Fitting a nanobody to the UPF0102 protein DEO54_10385

This site on the bacterial UPF0102 protein DEO54_10385 poses a mixed chemical problem. It combines a strand edge, whose backbone needs hydrogen bond partners, with nonpolar and charged side chains on nearby helices and an N-terminal loop.

Target sequence: MINFGTEAVNLVKVGRREKGSAAEDLALEFLLKRGLVLLERNWRVGHKELDLLMKSTNEATEEQRLHVIEVRSLSEPNLQLPFETVDIKKQRAVISAASAYIYRNQIMYETQFDIVSVLFEKDGNIRIDYLPEAFNPKW

Starting nanobody (VHH): QLQLVESGGGLVQAGGSLRLSCTASGSVDEMGWFRQGPGKEREFVAVIPIDDGKAYYVDSVKGRFTISRDNAKNTLYLQMNSLKSEDTAVYYCAAYRVGENSMSIYWGKGTRVTVSS

A model of the two together, with the target as the first chain:
Amino acid sequence: MINFGTEAVNLVKVGRREKGSAAEDLALEFLLKRGLVLLERNWRVGHKELDLLMKSTNEATEEQRLHVIEVRSLSEPNLQLPFETVDIKKQRAVISAASAYIYRNQIMYETQFDIVSVLFEKDGNIRIDYLPEAFNPKW
Amino acid sequence: QLQLVESGGGLVQAGGSLRLSCTASGSVDEMGWFRQGPGKEREFVAVIPIDDGKAYYVDSVKGRFTISRDNAKNTLYLQMNSLKSEDTAVYYCAAYRVGENSMSIYWGKGTRVTVSS
């Protein structure tokens, strides 16, 4: 509730770099409202970083899943950035970092890789799109 | 596209009252008021959710401002009493619309409130 106002104001006023940090805050709030639980934010291994690591629990089966979430920050044309899907090199880096996290924390439940895209429109409006299971590792 | 249209701003003397309105062109999940004073960052004022109706206010307006919502009209109100010069700002309506795998945040263009002595 209270975060609605604060996050919206911060995102309207930030530049491109700060929009990246604001995009992560919005993605986290969106996923928390969907019932996911935060495990780690900006988790690092070597030179790699995972944006959000979260957990879901299926209410009916109590089955848990690890969500490795990549957050993308996108802006409309007057802050022109190349729009790119998560390329193969980035996917491999995320999978490798996730494997390190899984090993170190003895994660025994399934893992999925998600994308949250946060679009900052030129009129100040914001659109968030969640792409669950956006890519799958070849283990 | 969802649109938010504010009205009710104007010039008023300190101690006076104004009522702001904001009409959404479609259904929304949460609505709130923000303001931006001269040379300042935009700040939160008040919010009310569609379902449970418990309003939240920034401390500086508690007891003076009342937010309310008419869901049948998709209209948000802000009753502003005991106005002070520090309340001078452009007031913006904001709304959240939540989809199955998406969320959108919409802003109105604002309505100007000037409080003079």
């Amino acid at each position: 509730m209270i975060n609605f106002g604060t996050e919206a104001v911060n995102l309207v006023k930030v530049g491109r770099r700060e929009k990246g940090s604001a995009a992560e805050d919005l993605a986290l709030e969106f996923l928390l409202k969907r019932g996911l639980v935060l495990l780690e934010r900006n988790w690092r291994v070597g030179h790699k970083e995972l944006d959000l690591l979260m957990k879901s629990t299926n209410e009916a089966t109590e089955e848990q899943r690890l969500h490795v979430i990549e957050v993308r920050s996108l802006s409309e044309p007057n802050l022109q950035l190349p729009f790119e899907t998560v390329d193969i090199k980035k996917q491999r880096a995320v999978i490798s970092a996730a494997s390190a996290y899984i090993y170190r924390n003895q994660i025994m439940y399934e893992t999925q890789f998600d994308i949250v895209s946060v679009l900052f429109e030129k009129d100040g409006n914001i659109r968030i799109d969640y792409l669950p299971e956006a890519f799958n590792p070849k283990w | 596209q969802l649109q938010l249209v504010e009205s009710g701003g104007g010039l008023v003397q300190a101690g006076g009252s104004l009522r702001l309105s904001c009409t959404a062109s479609g259904s929304v999940d949460e609505m709130g008021w923000f303001r931006q004073g001269p040379g300042k960052e935009r700040e939160f004022v008040a919010v009310i959710p569609i379902d449970d109706g418990k309003a939240y206010y920034v401390d500086s307006v508690k007891g003076r401002f009342t937010i309310s919502r008419d869901n049948a009209k998709n209209t948000l109100y802000l009753q502003m009493n005991s106005l002070k010069s520090e309340d001078t700002a452009v007031y913006y309506c904001a709304a959240y619309r939540v989809g199955e795998n998406s969320m959108s945040i919409y802003w109105g263009k604002g309505t100007r409130v000037t409080v003079s002595s």

All structures and effects on binding here are computed, not measured, and reflect how a prediction judges the interface. Numbering runs sequentially along each chain and follows no antibody scheme. Each round edits the best design so far, called the reference.

1. The first edit is Met103Leu. The binder's Met103 lies against target Phe30 and Ile128 and pairs its backbone with that of Ile128. The predicted affinity with Met103Leu roughly equals that of the reference, so methionine stays. Leucine keeps the same contacts, suggesting that either nonpolar side chain can cover this patch.

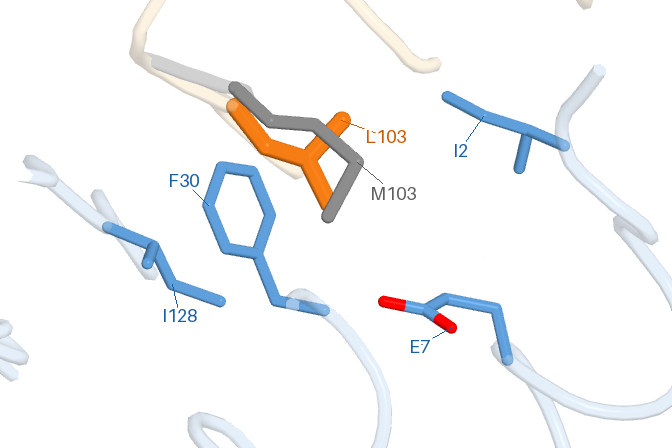
Met103Leu, with the old side chain in gray, the new one in orange and target Ile2, Glu7, Phe30 and Ile128 in blue. Dashes in these pictures mark polar contacts in a single prediction; only those that persist from model to model count as bonds in the text.

2. This round combines Asn101Tyr and Ile105Leu. Binder Asn101 hydrogen bonds to target Arg34 and both touches and pairs backbones with Tyr130, while binder Ile105 touches and pairs backbones with target Ile126. The modelled interface after these edits is plausibly more stable, and both enter the reference. The pose shifts, but the backbone pairing survives. Tyr101 gives up Arg34 and adds target Pro132, and the Leu105 side chain meets target Leu11. Binder Val98, Gly99 and Trp107 gain contacts with target Ile2, Arg34 and Gly124, respectively. An aromatic ring may suit the tyrosine and proline surface, but this round cannot separate the two edits.

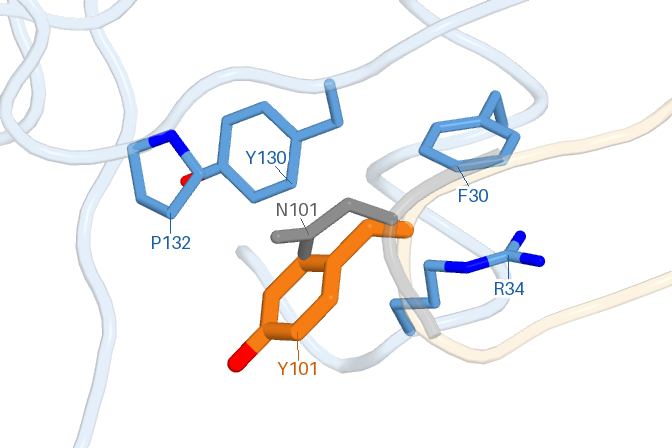
Asn101Tyr near target Phe30, Arg34, Tyr130 and Pro132.

3. Next come Glu30Val and Tyr96Val. In the current pose both binder residues touch target Phe4, and Tyr96 also contacts Ile2 and hydrogen bonds to Glu7. The double variant's predicted binding is stronger than that of the reference, which it replaces. The pose moves again, and both valines settle against target Ala8. Binder Val98 reaches target Phe4 and Leu105 rests on target Ile126, although binder Phe34, Phe44 and Val47 lose contacts. Smaller side chains may let the target helix sit closer.

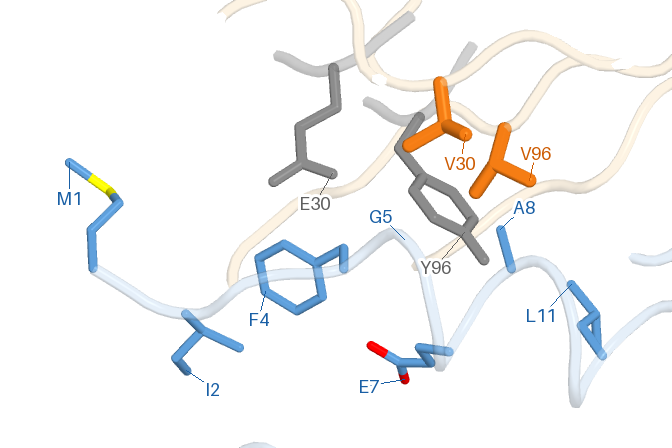
Tyr96Val and Glu30Val near target Ile2, Phe4, Glu7, Ala8 and Leu11.

4. The edits are Tyr101Pro and Ser104Lys. Binder Tyr101 pairs backbones with target Tyr130 and covers it and Pro132, while Ser104 only grazes target Ile126 and Arg127. Relative to the reference, the pair is predicted to strongly disfavor complex formation and is dropped. No reliable pose emerges. Proline lacks a backbone NH and could disrupt strand pairing, and lysine could be repelled by Arg127, but neither cause is isolated.

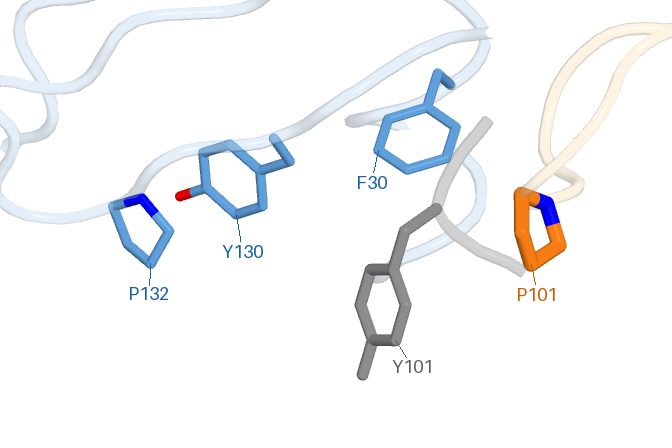
Tyr101Pro with target Phe30, Tyr130 and Pro132.

5. Ser102Ile changes a binder serine in faint contact with target Phe30, Arg34, Ile128 and Asp129. Its expected affinity trails that of the reference, so serine stays. Isoleucine brushes the same residues, and the contacts do not explain the loss.

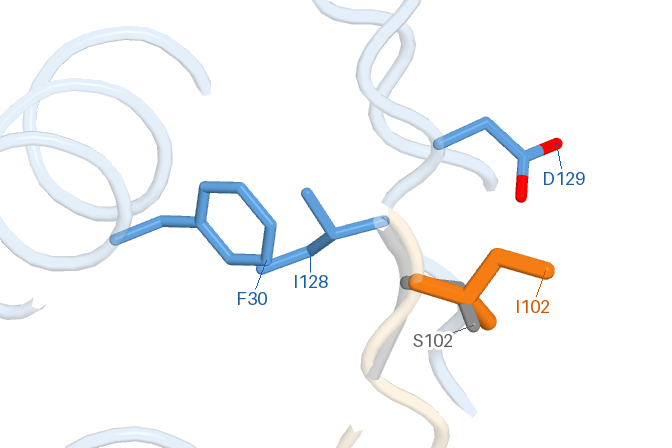
Ser102Ile beside target Phe30, Ile128 and Asp129.

6. Ser104Tyr replaces the binder serine that skims target Ile126 and Arg127. The interface is predicted to be far less stable, and the edit is discarded. The tyrosine does lie against Arg127, so an added contact is no guarantee of improvement. Bulk here may hinder the neighboring backbone pairing, though the contacts do not show this.

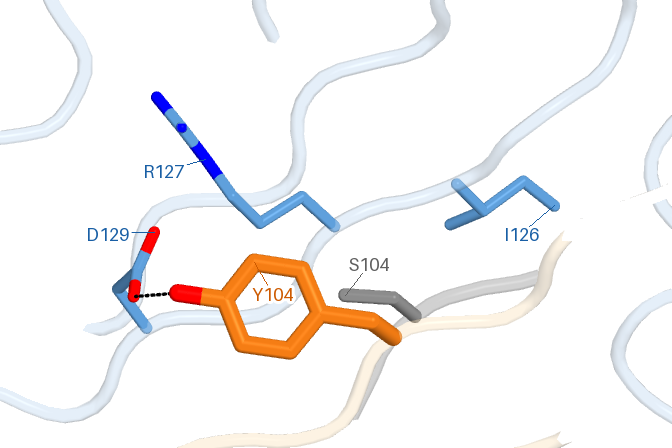
Ser104Tyr beside target Ile126, Arg127 and Asp129.

7. Tyr106Phe removes the hydroxyl from a binder ring resting on target Asn125. This variant's computed binding is on par with that of the reference, which is retained. Phenylalanine still meets Asn125, while binder Met103 trades side-chain contact with target Leu11 for Ile128. The hydroxyl appears dispensable.

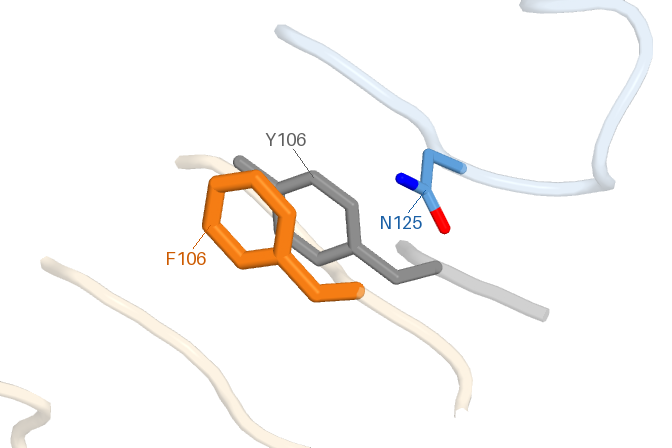
Tyr106Phe next to target Asn125.

8. Val30Glu restores the binder's original glutamate where valine touches target Ala8. Relative to the reference, the edit is predicted to favor complex formation, and it is carried forward. Glu30 now lies along target Thr6 and Glu7 and hydrogen bonds to the backbone of Glu7 and Ala8. Binder Phe34, Arg42 and Val96 gain contacts with target Ala8, Arg16 and Glu7, respectively. The carboxylate probably caps the start of the helix, where backbone NH groups lack partners within the helix. With position 30 restored, Tyr96Val is all that remains of round 3, so that earlier gain can be credited to it.

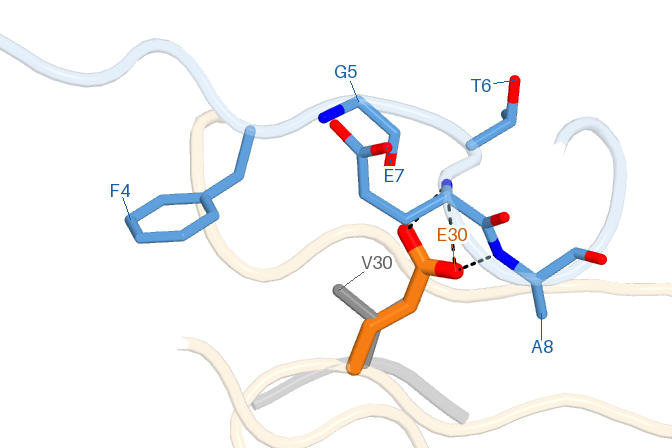
Val30Glu with target Phe4, Gly5, Thr6, Glu7 and Ala8.

9. Tyr106Leu replaces a binder ring that now only brushes target Asn125. The predicted affinity about matches that of the reference, so tyrosine stays. Leucine sits against Asn125, binder Ser104 gains contact with target Arg127, and binder Val98 loses target Phe4. Position 106 apparently does not need to be aromatic.

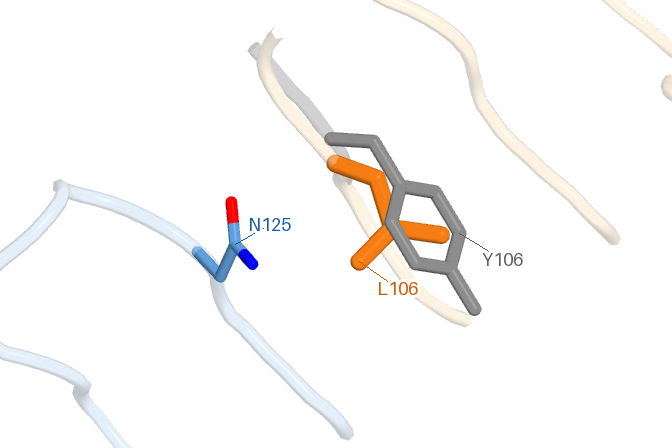
Tyr106Leu next to target Asn125.

10. This round pairs Asp51Ala with Leu105Asp. Binder Asp51 lies at the fringe of target Asn3, Phe4 and Gly5, while Leu105 nestles among target Ala8, Leu11 and Ile126 and pairs backbones with Ile126. The modelled interface is far less stable, and neither edit is kept. The variant cannot be placed with confidence. Burying a charge among nonpolar residues is the likelier cause, although the edits are not separated.

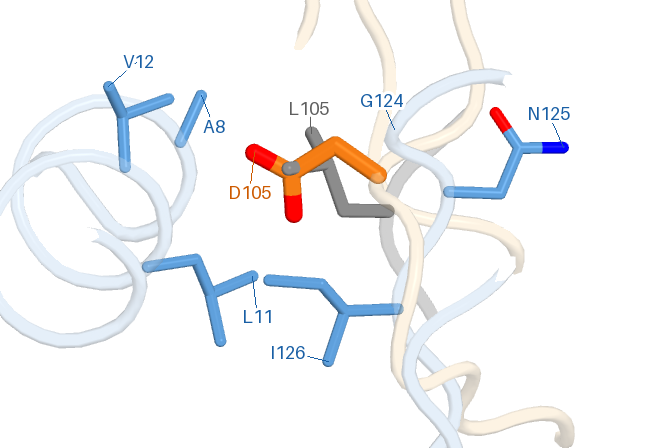
Leu105Asp, laid onto the earlier design's pose, with target Ala8, Leu11, Val12 and Ile126.

11. The edits are Asp51Gly and Tyr56His. Binder Asp51 grazes the target's N-terminal loop, and Tyr56 touches Thr6 in that loop. This variant's predicted binding is level with that of the reference, which stands. Gly51 has no consistent contact, and His56 only skims target Gly5. Both positions seem peripheral, which adds to the suspicion that Leu105Asp drives the loss in round 10.

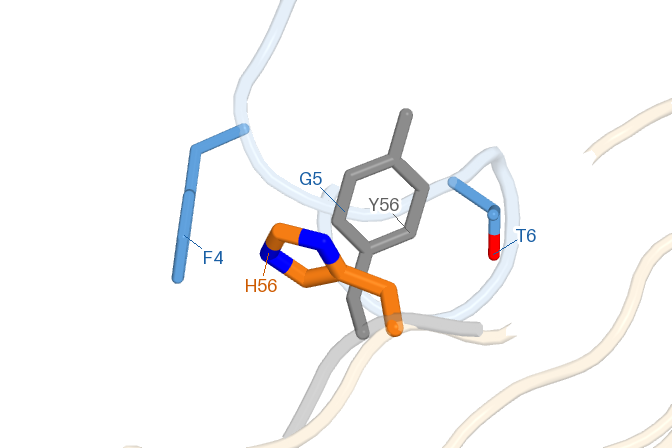
Tyr56His near target Phe4, Gly5 and Thr6.

12. Tyr101Leu comes with Ser104Leu. Binder Tyr101 covers target Tyr130 and Pro132 and bonds to the Tyr130 backbone, while Ser104 lightly touches target Ile126 and Arg127. Relative to the reference, the pair is computed to disfavor complex formation heavily and is dropped. The pose shifts and neither leucine holds a steady contact. Binder Val96 loses target Glu7 and Leu11, and binder Leu105 loses target Ala8. Losing the ring may matter, but round 6 suggests that bulk at 104 could be enough.

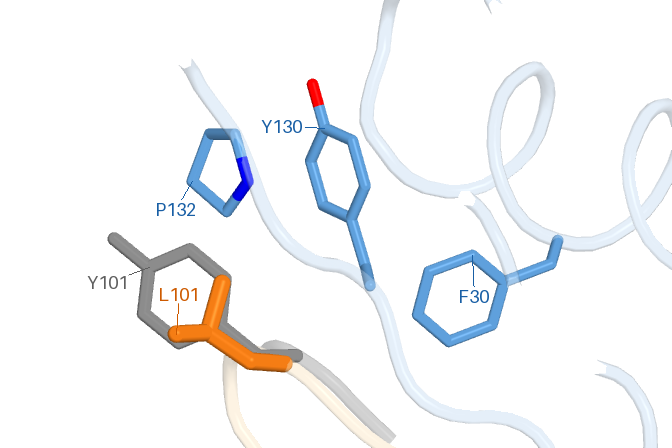
Tyr101Leu with target Phe30, Tyr130 and Pro132.

13. Leu105Ile restores the starting residue where the binder's leucine contacts target Ala8, Leu11 and Ile126. The predicted affinity falls far behind that of the reference, so leucine stays. Isoleucine keeps Leu11, Ile126 and the backbone pairing but loses Ala8. The pose shifts: binder Glu30 leaves target Thr6 and Glu7 and, along with binder Val47 and Val96, meets target Phe4. Isoleucine branches closer to the backbone than leucine, which may seat the helix differently. This supports a role for Ile105Leu in round 2, though the surrounding design has since changed.

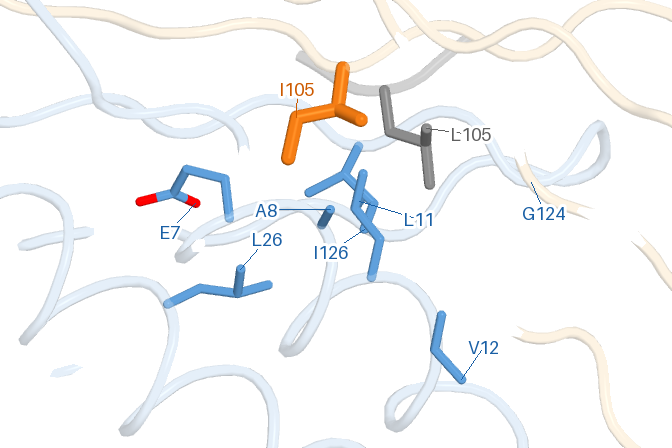
Leu105Ile among target Ala8, Leu11, Val12 and Ile126.

14. Glu100Ser alters a binder residue whose backbone hydrogen bonds to target Arg34. The modelled interface is plausibly as stable as before, and the reference is unchanged. Serine makes the same bond, which presumably needs no particular charge on the side chain.

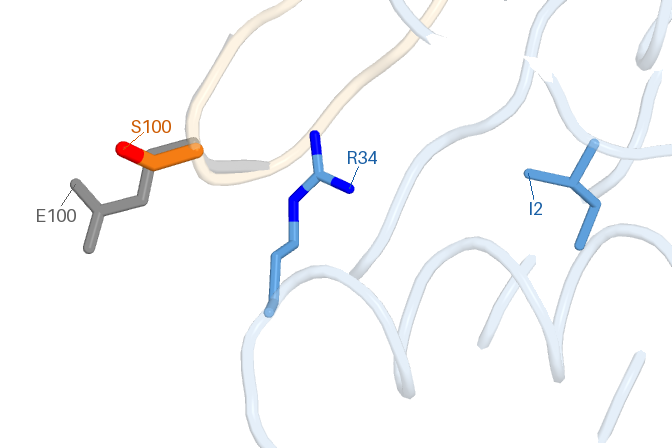
Glu100Ser near target Ile2 and Arg34.

15. Val98Asp is combined with Leu105Ala. Binder Val98 touches target Phe4, and Leu105 fills the space between target Ala8, Leu11 and Ile126. This variant's expected binding is far weaker than that of the reference, and it is set aside. Asp98 forms salt bridges with target Lys33 and Arg34. Ala105 keeps the backbone pairing, but its side chain reaches only Leu11. Binder Glu30 loses its hold on target Thr6 and Glu7, and its charge ends up near that of Glu7. Exposed salt bridges probably cannot repay the lost nonpolar contact and disturbed helix cap, though either edit could be responsible.

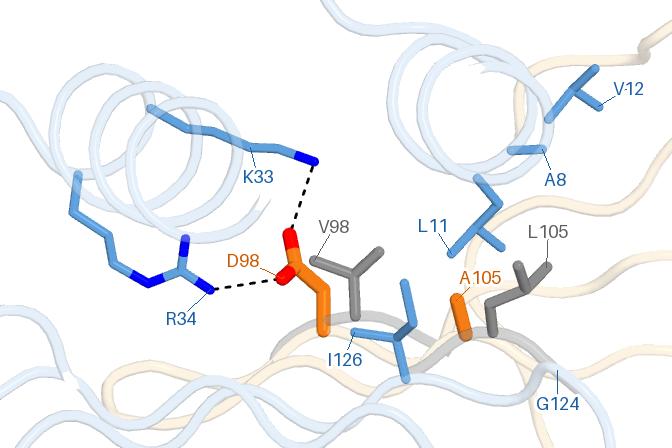
Leu105Ala and Val98Asp with target Ala8, Leu11, Lys33, Arg34 and Ile126.

16. Ile50Val shortens a binder side chain that touches target Phe4. Relative to the reference, the edit is predicted to leave complex formation essentially unaffected, so isoleucine stays. Valine makes no lasting target contact, suggesting that this contact with Phe4 contributes little.

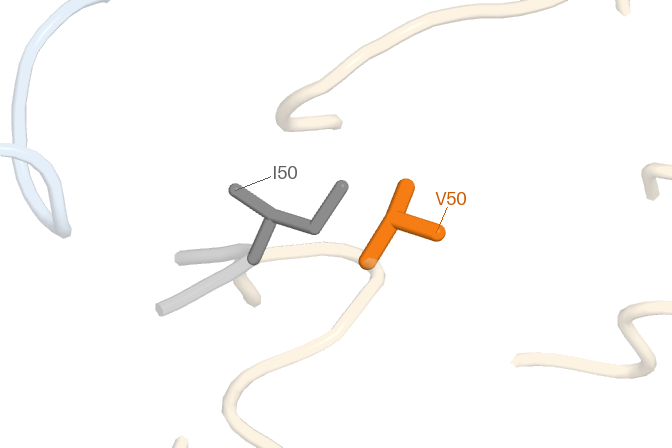
Ile50Val, with the old binder laid onto the new pose and no target residue close enough to draw.

The best design overall is the reference from round 8, which carries Tyr96Val, Asn101Tyr and Ile105Leu. It is predicted to bind far better than the starting nanobody, and its interface is modelled with confidence.

Final sequence: QLQLVESGGGLVQAGGSLRLSCTASGSVDEMGWFRQGPGKEREFVAVIPIDDGKAYYVDSVKGRFTISRDNAKNTLYLQMNSLKSEDTAVYYCAAVRVGEYSMSLYWGKGTRVTVSS

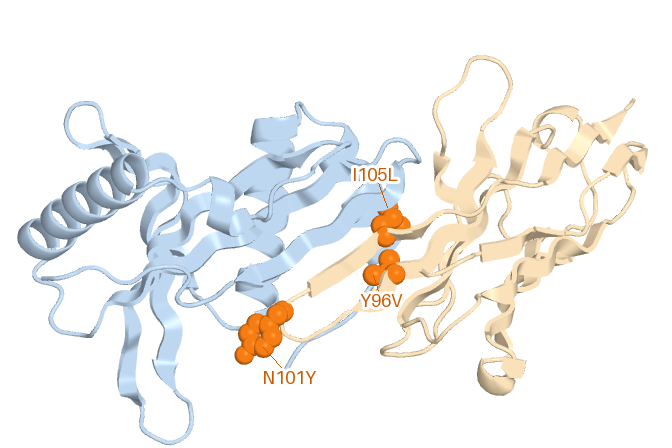
The whole final complex, with the target in pale blue, the binder in pale orange and side chains that differ from the start as orange spheres.

The predictions favor a binder that extends the target's sheet, pairing the backbone of positions 101, 103 and 105 with target Tyr130, Ile128 and Ile126. Along that strand they favor leucine at 105 to reach target Ala8, Leu11 and Ile126, and a nonpolar residue such as methionine or leucine at 103. Tyrosine at 101 appears to suit target Tyr130 and Pro132, although it is never tested alone. At the target's first helix, they favor a compact valine at binder position 96 and a glutamate at 30 to accept backbone hydrogen bonds.

Binder positions 50, 51, 56, 100 and 106 tolerate the substitutions tried, without predicted gain. The predictions argue against bulky replacements for the serines at 102 and 104 and against isoleucine at 105. On the less direct evidence of paired edits, they also argue against a charged or very small residue at 105 and proline at 101.